Nanobody recognition of a plasmid stabilization protein

The target was a plasmid stabilization protein from unclassified Chloroflexota.

Target sequence: MSGGRYRVELAPAAQRQLRKLPPGVAAGLRGPILALALEPRPPGATKLETSDFWRIRIGDIRVIYAIDDADAIVIVLRVARRSESTYRRVP

Starting nanobody, numbered sequentially: EVQLVESGGGTVQPGGSLRLSCEVSGTNVDDSKLGWDRQAPGKQRELVATINVFGRTKYADSVKGRFAISRDKDKNTVYLEMNNLKPEDTAVYYCDVSGWYPSDGGGYRSWGQGTQVTVSS

This is the structural model for those sequences.
Amino acid sequence: MSGGRYRVELAPAAQRQLRKLPPGVAAGLRGPILALALEPRPPGATKLETSDFWRIRIGDIRVIYAIDDADAIVIVLRVARRSESTYRRVP
Amino acid sequence: EVQLVESGGGTVQPGGSLRLSCEVSGTNVDDSKLGWDRQAPGKQRELVATINVFGRTKYADSVKGRFAISRDKDKNTVYLEMNNLKPEDTAVYYCDVSGWYPSDGGGYRSWGQGTQVTVSS
Repeated sequence: MSGGRYRVELAPAAQRQLRKLPPGVAAGLRGPILALALEPRPPGATKLETSDFWRIRIGDIRVIYAIDDADAIVIVLRVARRSESTYRRVP
Repeated sequence: EVQLVESGGGTVQPGGSLRLSCEVSGTNVDDSKLGWDRQAPGKQRELVATINVFGRTKYADSVKGRFAISRDKDKNTVYLEMNNLKPEDTAVYYCDVSGWYPSDGGGYRSWGQGTQVTVSS
């Protein structure tokens, strides 16, 4: 259980994407993702215009997430490698 | 690609009610920030209501207590219930969706064609 101020959750799409990454790459994302619990708007985070979505980059991996300050929740929506064909999931 | 189709507009008398619908395709309503905007003739487009991925709603002061935004994931549809309508609510109402592009990281916003709401006697 995270001891930080925000609870960090992974949406199903982000969970699937993490499972598809090489284990060493996925392990490298754990620290930065968990760090969002203490500071959901770290240096280098970008707020995407006209939305509540945020992005951080960890190497060539992009993490898209949303913040609910009222309930202190961060939900990670997408985790994807920049060099791959990555675009919004179309249902 | 994302497509939005609004419906439910019409002409009503002051104090009347309407329910607008917006059928969304190309994305899931549960994974997006959704909203309704409106634009009256000669005026700037203004935000009316939003609902975020957490289900939290926000409203313009001019409609608070009278309008309600909601979504239905089974029908992939966004609604705007409008009650106690006033002439100042006359406008074209647009459903919108906000998201993000993976490649450039920029946000995007898409709108439908709009539906006319006219409040007059």

No experiment underlies this account, and all structures and binding outcomes are computed predictions.

1. The first variant carried K33L in CDR1, where the lysine lay against target S51 and formed a salt bridge with D52. Per the model, the mutation probably impaired recognition. No reliable binding pose emerged, plausibly because leucine cannot pair with an aspartate. The starting design remained the incumbent.

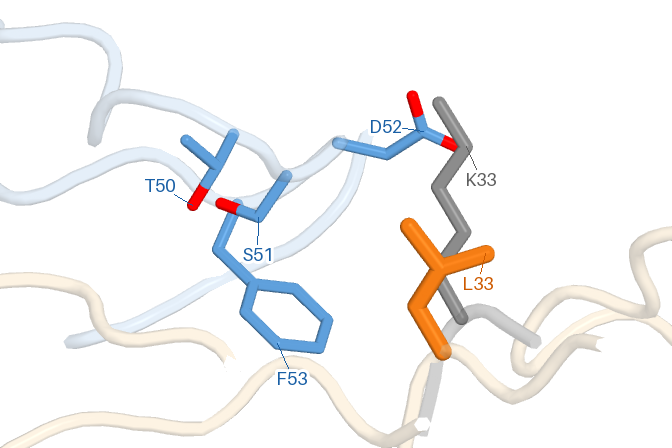
K33L near target S51 and D52, with the old side chain gray, the new one orange and target residues blue. The close-ups each come from a single predicted structure, whose polar contacts are dashed; the text follows the consensus of the predictions, so the two can differ.

2. G26Y, F54Y, G99I and Y108H came together. Binder F54, in CDR2, rested on target A66, I67, D68, I73 and I75; G99 and Y108 only brushed the target, and G26 had no lasting contact. Set against the incumbent, predicted binding was far inferior. The variant could not be placed confidently, and no single mutation could be blamed.

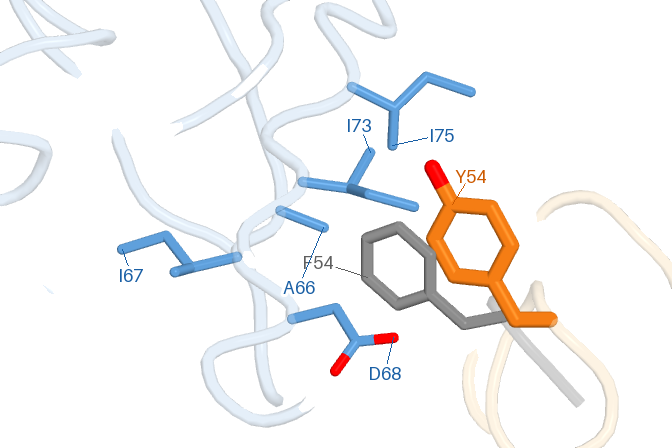
F54Y laid onto the earlier pose, beside target A66, I67, D68, I73 and I75.

3. F54N alone replaced the ring covering that largely hydrophobic patch. The modeled complex was destabilized. Its pose became uncertain, probably because a small polar amide substitutes poorly for phenylalanine against alanine and isoleucines.

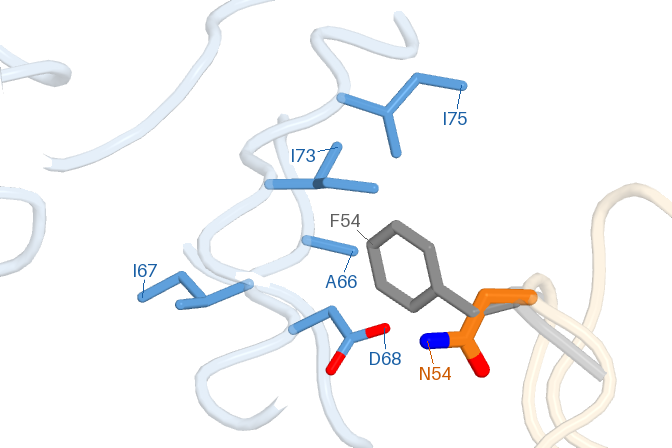
F54N laid onto the earlier pose, beside target A66, I73 and I75.

4. Y108Q changed a CDR3 tyrosine that grazed target T50. Predicted binding was greatly improved, and the variant became the incumbent. The glutamine made no persistent contact, but binder D31 gained a salt bridge with target R78, and binder S98 settled against target T50. The benefit therefore seemed indirect.

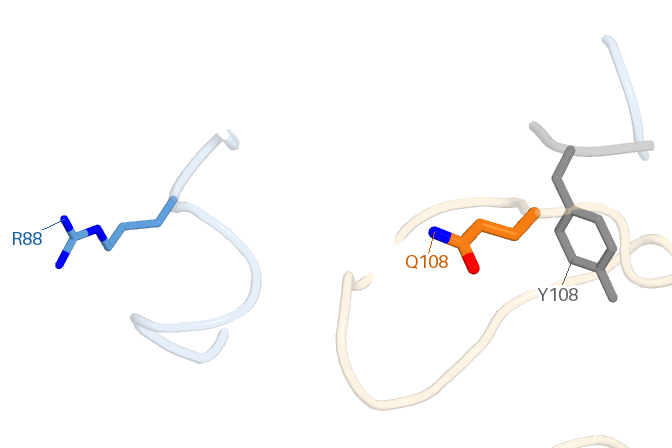
Y108Q, shown with target R88.

5. D31Y replaced the CDR1 aspartate that had just paired with target R78. After this mutation, the binder was predicted to bind tighter, and the variant became the incumbent. The tyrosine lay across target A11, P12, I75 and L77. Burying this nonpolar surface was probably worth more than the salt bridge.

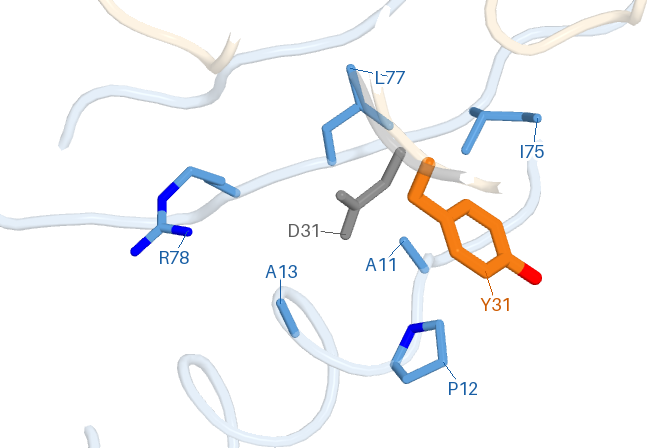
D31Y among target A11, P12, I75, L77 and R78.

6. Y31N, F54V, P102Y and G107Y altered both aromatic residues on those hydrophobic patches, along with two CDR3 positions that lacked stable contacts. In comparison to the incumbent, the variant showed a large loss of predicted affinity. No dependable pose remained. Shrinking both aromatics was a likely cause, though neither change was isolated.

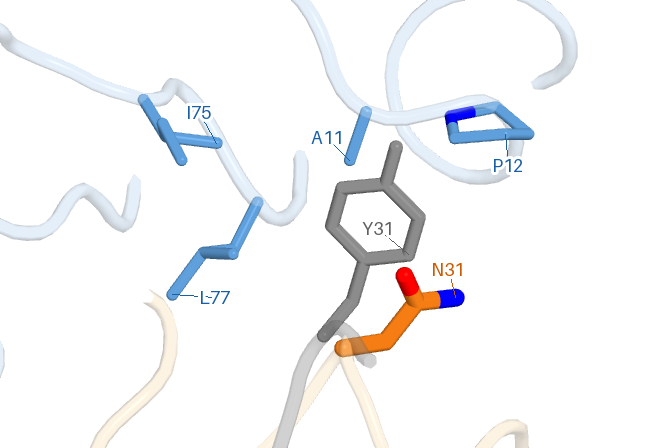
Y31N laid onto the earlier pose, beside target A11, P12, I75 and L77.

7. S98G removed a CDR3 side chain that now only skimmed target S51 and F53. Per the model, this probably impaired recognition. The pose moved, and glycine kept only a faint contact with target S51. The serine may have helped shape the loop, since its contacts alone explained little.

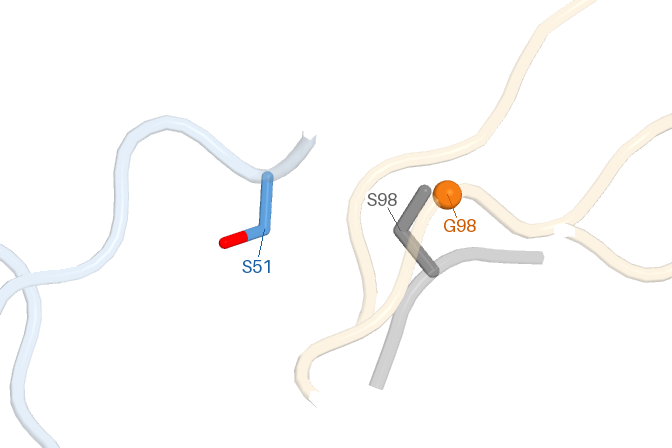
S98G beside target S51.

8. P102G replaced a CDR3 proline with no regular target contact. Its computed binding was essentially indistinguishable from the incumbent's, and it was not retained. The pose shifted, but glycine also stayed clear of the target, suggesting that proline was dispensable in this loop.

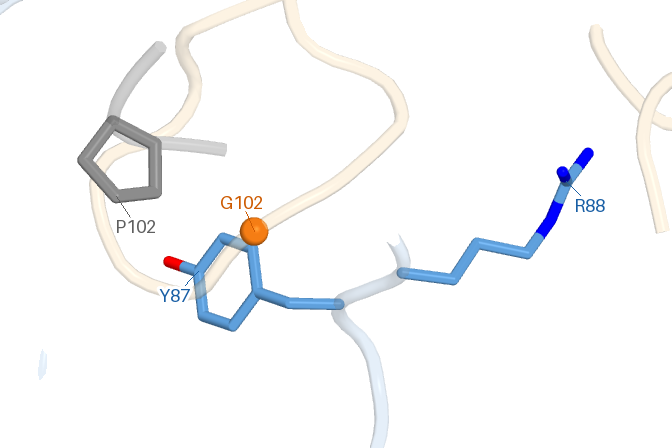
P102G with the old binder laid onto the new pose, shown with target Y87 and R88.

9. Y31N, G99S, W100Y and G106E were combined. Binder Y31 covered its nonpolar patch, W100 met target I64 and R78, G99 brushed target S51 and F53, and G106 had no lasting contact. When the set was modeled, the complex was destabilized. Y100 reached target L48, F53, I64 and R78, and binder P102 met target A80, but S99 and E106 did not engage, and N31 only skimmed the surface. Losing the ring at 31 may have outweighed the gains.

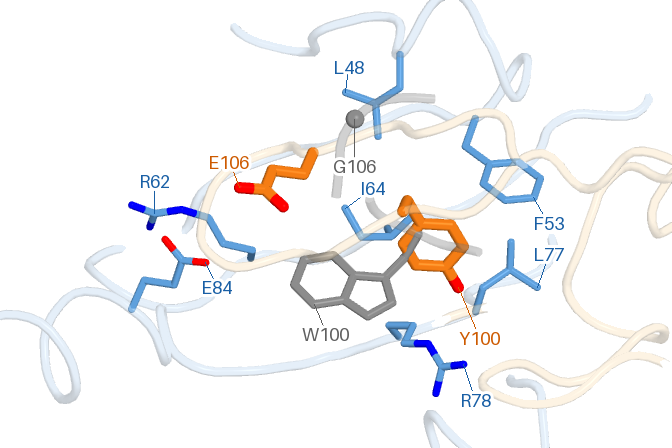
W100Y and G106E, shown with target L48, F53, R62, I64 and R78.

10. D104K reversed the charge of a CDR3 residue that did not engage the target in the incumbent. Predicted binding was about unchanged, and the incumbent stayed. The pose moved, but lysine found no partner either, which probably explained the indifference to charge.

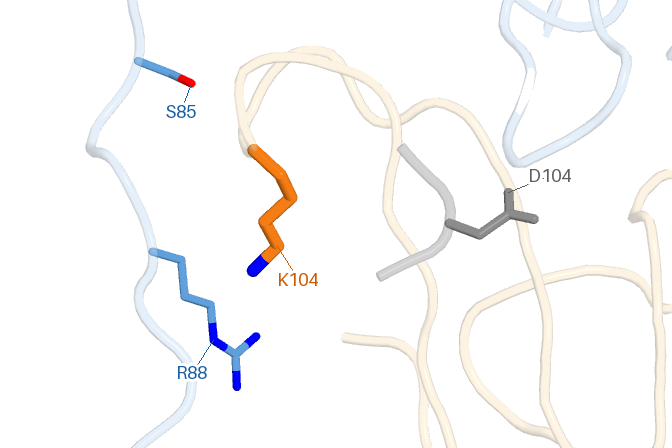
D104K with the old binder laid onto the new pose, shown with target S85 and R88.

11. F54L put an aliphatic side chain in place of the ring on target A66, I67, D68, I73 and I75. The binder was then predicted to bind far more loosely. It had no credible pose, suggesting that the patch required phenylalanine's size or flat shape as well as hydrophobicity.

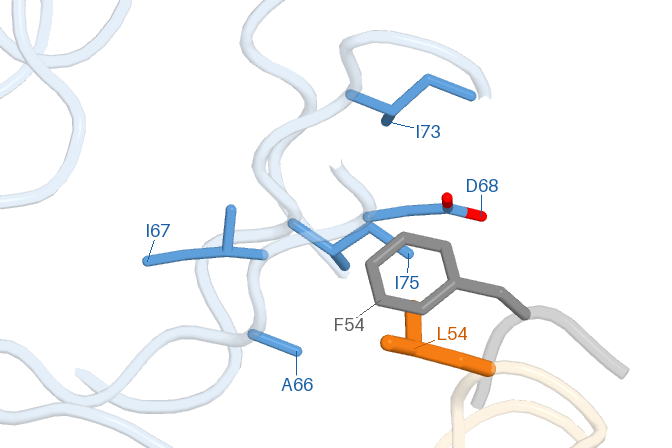
F54L beside target A66, I67, D68, I73 and I75.

12. K33S shortened the lysine that contacted target S51 and paired with D52. Relative to the incumbent, the variant showed a large loss of computed affinity. The pose shifted, and serine merely grazed target F53. A polar side chain apparently did not suffice without lysine's reach and charge.

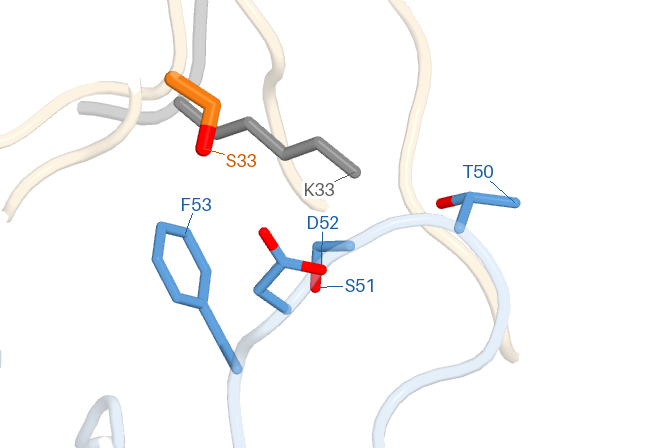
K33S near target S51, D52 and F53.

13. V53Y, F54L, G106F and G107M were introduced together. Binder V53 rested on target F53, binder F54 occupied its usual patch, and neither glycine held a contact. Per the model, recognition was probably severely impaired. No pose could be assigned with confidence. F54L had done as much alone, so little could be learned about the other mutations.

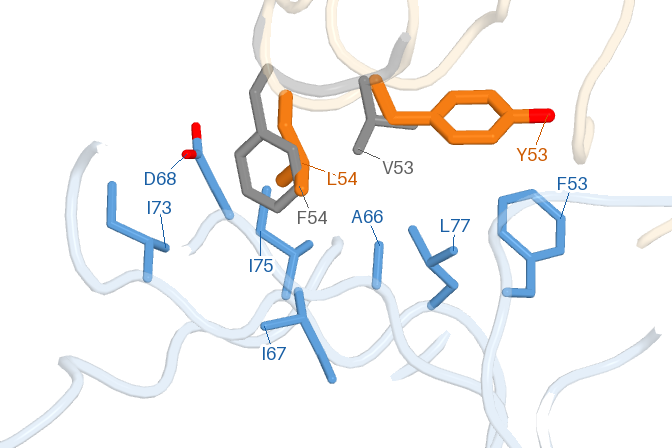
F54L and V53Y, shown with target F53, A66, I73 and I75.

14. K33F exchanged the lysine paired with target D52 for an aromatic residue. Set against the incumbent, modeled binding was far inferior. In a shifted pose, the ring lay against target D52 and binder N52 hydrogen-bonded to that aspartate, while binder W100 lost target R78. The new contacts apparently could not replace the charge pair.

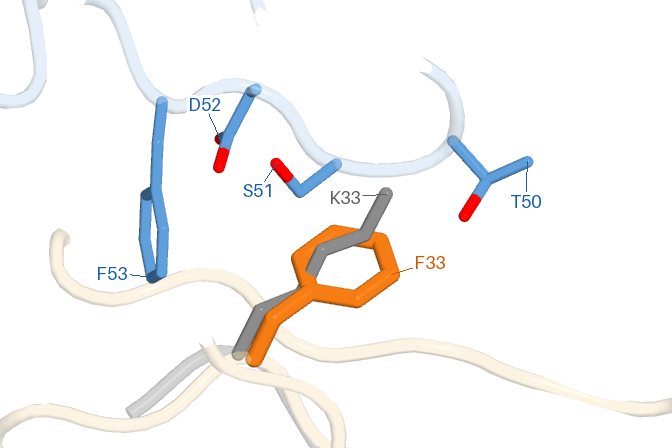
K33F near target S51, D52 and F53.

15. F54Y, now alone, added a hydroxyl to the ring lying on target A66, I67, D68, I73 and I75. The modeled complex was strongly destabilized. The pose again became unreliable, perhaps because the patch had neither room nor a hydrogen-bonding partner for the hydroxyl.

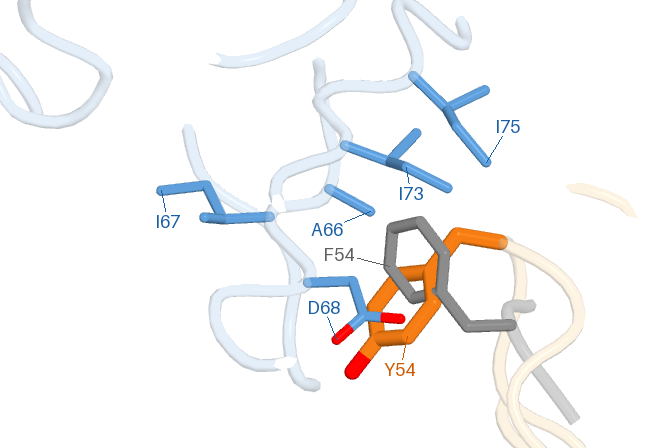
F54Y beside target A66, I67, D68, I73 and I75.

16. N28D, W100Y, S103Q and G105D came as a set. Of the old residues, only W100 engaged the target, at I64 and R78. Predicted binding was improved, and all four mutations entered the incumbent. D105 formed salt bridges with target R55, R57 and R62 and a backbone hydrogen bond to R55. Y100 met target L48, R62 and I64, Q103 brushed target S83 and T86, and D28 stayed free. Placing a carboxylate among arginines was an attractive explanation, but no variant isolated it.

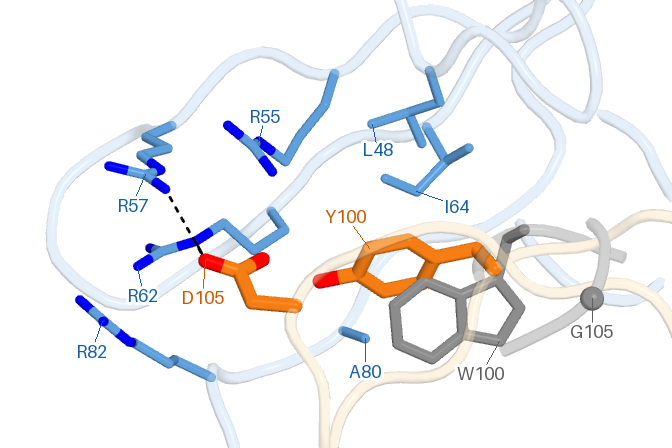
W100Y and G105D, shown with target L48, R55, R57, R62 and I64.

17. K33N, G99T, Y100L and G107Y changed the lysine paired with target D52, the tyrosine on target L48, R62 and I64, and two glycines that only grazed the target. Afterward, the binder was expected to bind more loosely. In a shifted pose, N33 met target F53, L100 met F53, I64, L77 and R78, Y107 met S51, and T99 was unengaged. Binder P102 gained contacts, but binder S98 left target S51 and D105 lost its backbone hydrogen bond. Losing the lysine's salt bridge probably contributed, as in the single mutants.

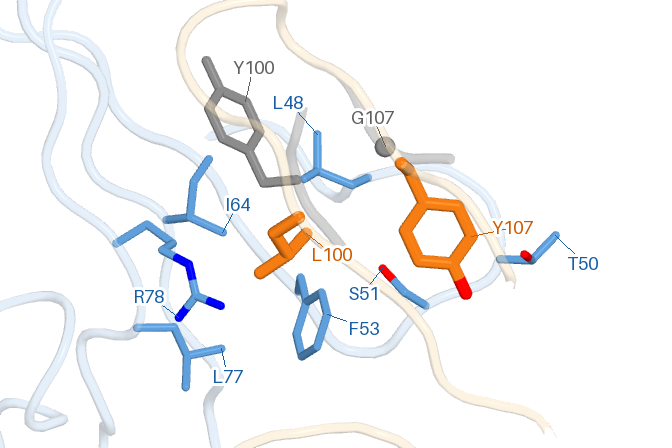
Y100L and G107Y, shown with target L48, S51, F53, I64, L77 and R78.

18. Q108Y restored the original tyrosine in place of a glutamine that now grazed target T50. The variant showed a gain in predicted affinity and became the incumbent. Y108 also only grazed T50, but binder Y100 gained a hydrogen bond to target R55 and binder P102 settled on target R62 and I64, while D105 lost its backbone hydrogen bond. Read alongside variant 4, this suggested that position 108 acted indirectly, with a preference that depended on the surrounding sequence.

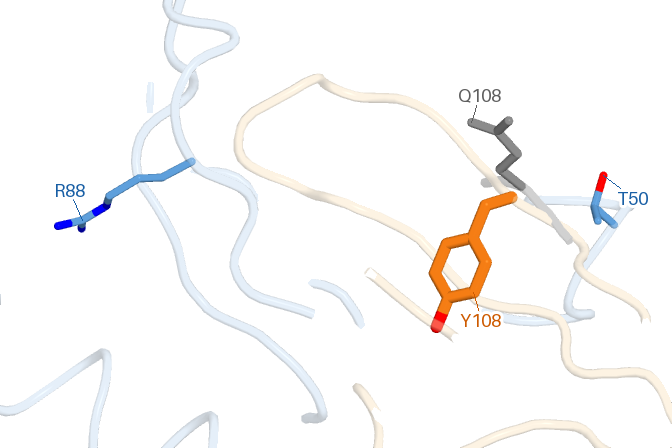
Q108Y, shown with target T50 and R88.

19. R56K changed a CDR2 arginine that lay against target D68 and formed salt bridges with D68 and D71. Per the model, recognition was probably left about as it was, and the incumbent stayed. Lysine kept the salt bridges, suggesting that positive charge mattered more than the group carrying it.

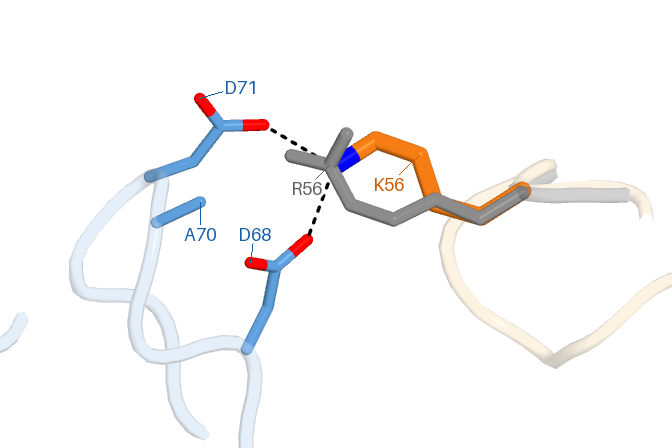
R56K near target D68, A70 and D71.

The best design was variant 18, which differed from the start by N28D, D31Y, W100Y, S103Q and G105D. It had a confidently modeled interface and was predicted to bind far better than the starting nanobody.

Final sequence: EVQLVESGGGTVQPGGSLRLSCEVSGTDVDYSKLGWDRQAPGKQRELVATINVFGRTKYADSVKGRFAISRDKDKNTVYLEMNNLKPEDTAVYYCDVSGYYPQDDGGYRSWGQGTQVTVSS

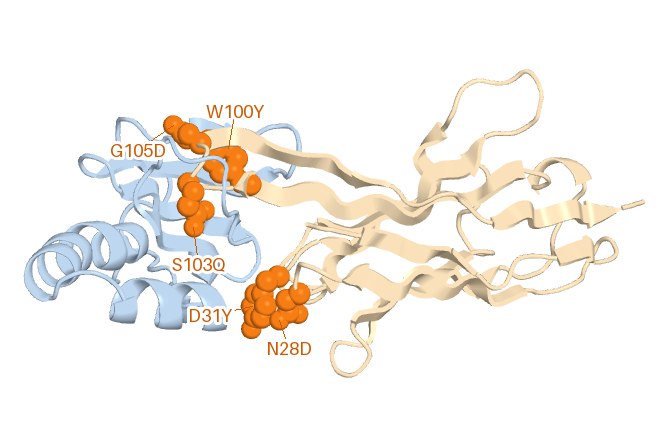
The final complex, with the target pale blue, the binder pale orange and the side chains that differ from the start as orange spheres.

The predictions favored aromatic cover for the target's nonpolar surfaces: phenylalanine at binder 54 on target A66, I67, I73 and I75, and tyrosine at binder 31 on target A11, P12, I75 and L77. They also favored complementary charges, with lysine at binder 33 for target D52 and either arginine or lysine at binder 56 for target D68 and D71. In the best CDR3, D105 faced target R55, R57 and R62, while Y100 covered target L48 and I64 and hydrogen-bonded to R55, although those two mutations were supported only as part of a set.

The changes to avoid were replacing binder F54, even with leucine or tyrosine, removing the charge at 33, and trimming S98 to glycine. Binder positions 102 and 104 tolerated substitution while they lay clear of the target, but both made contacts in the final design and might no longer be so permissive. Position 108 had no fixed preference and was best judged together with the rest of the binder.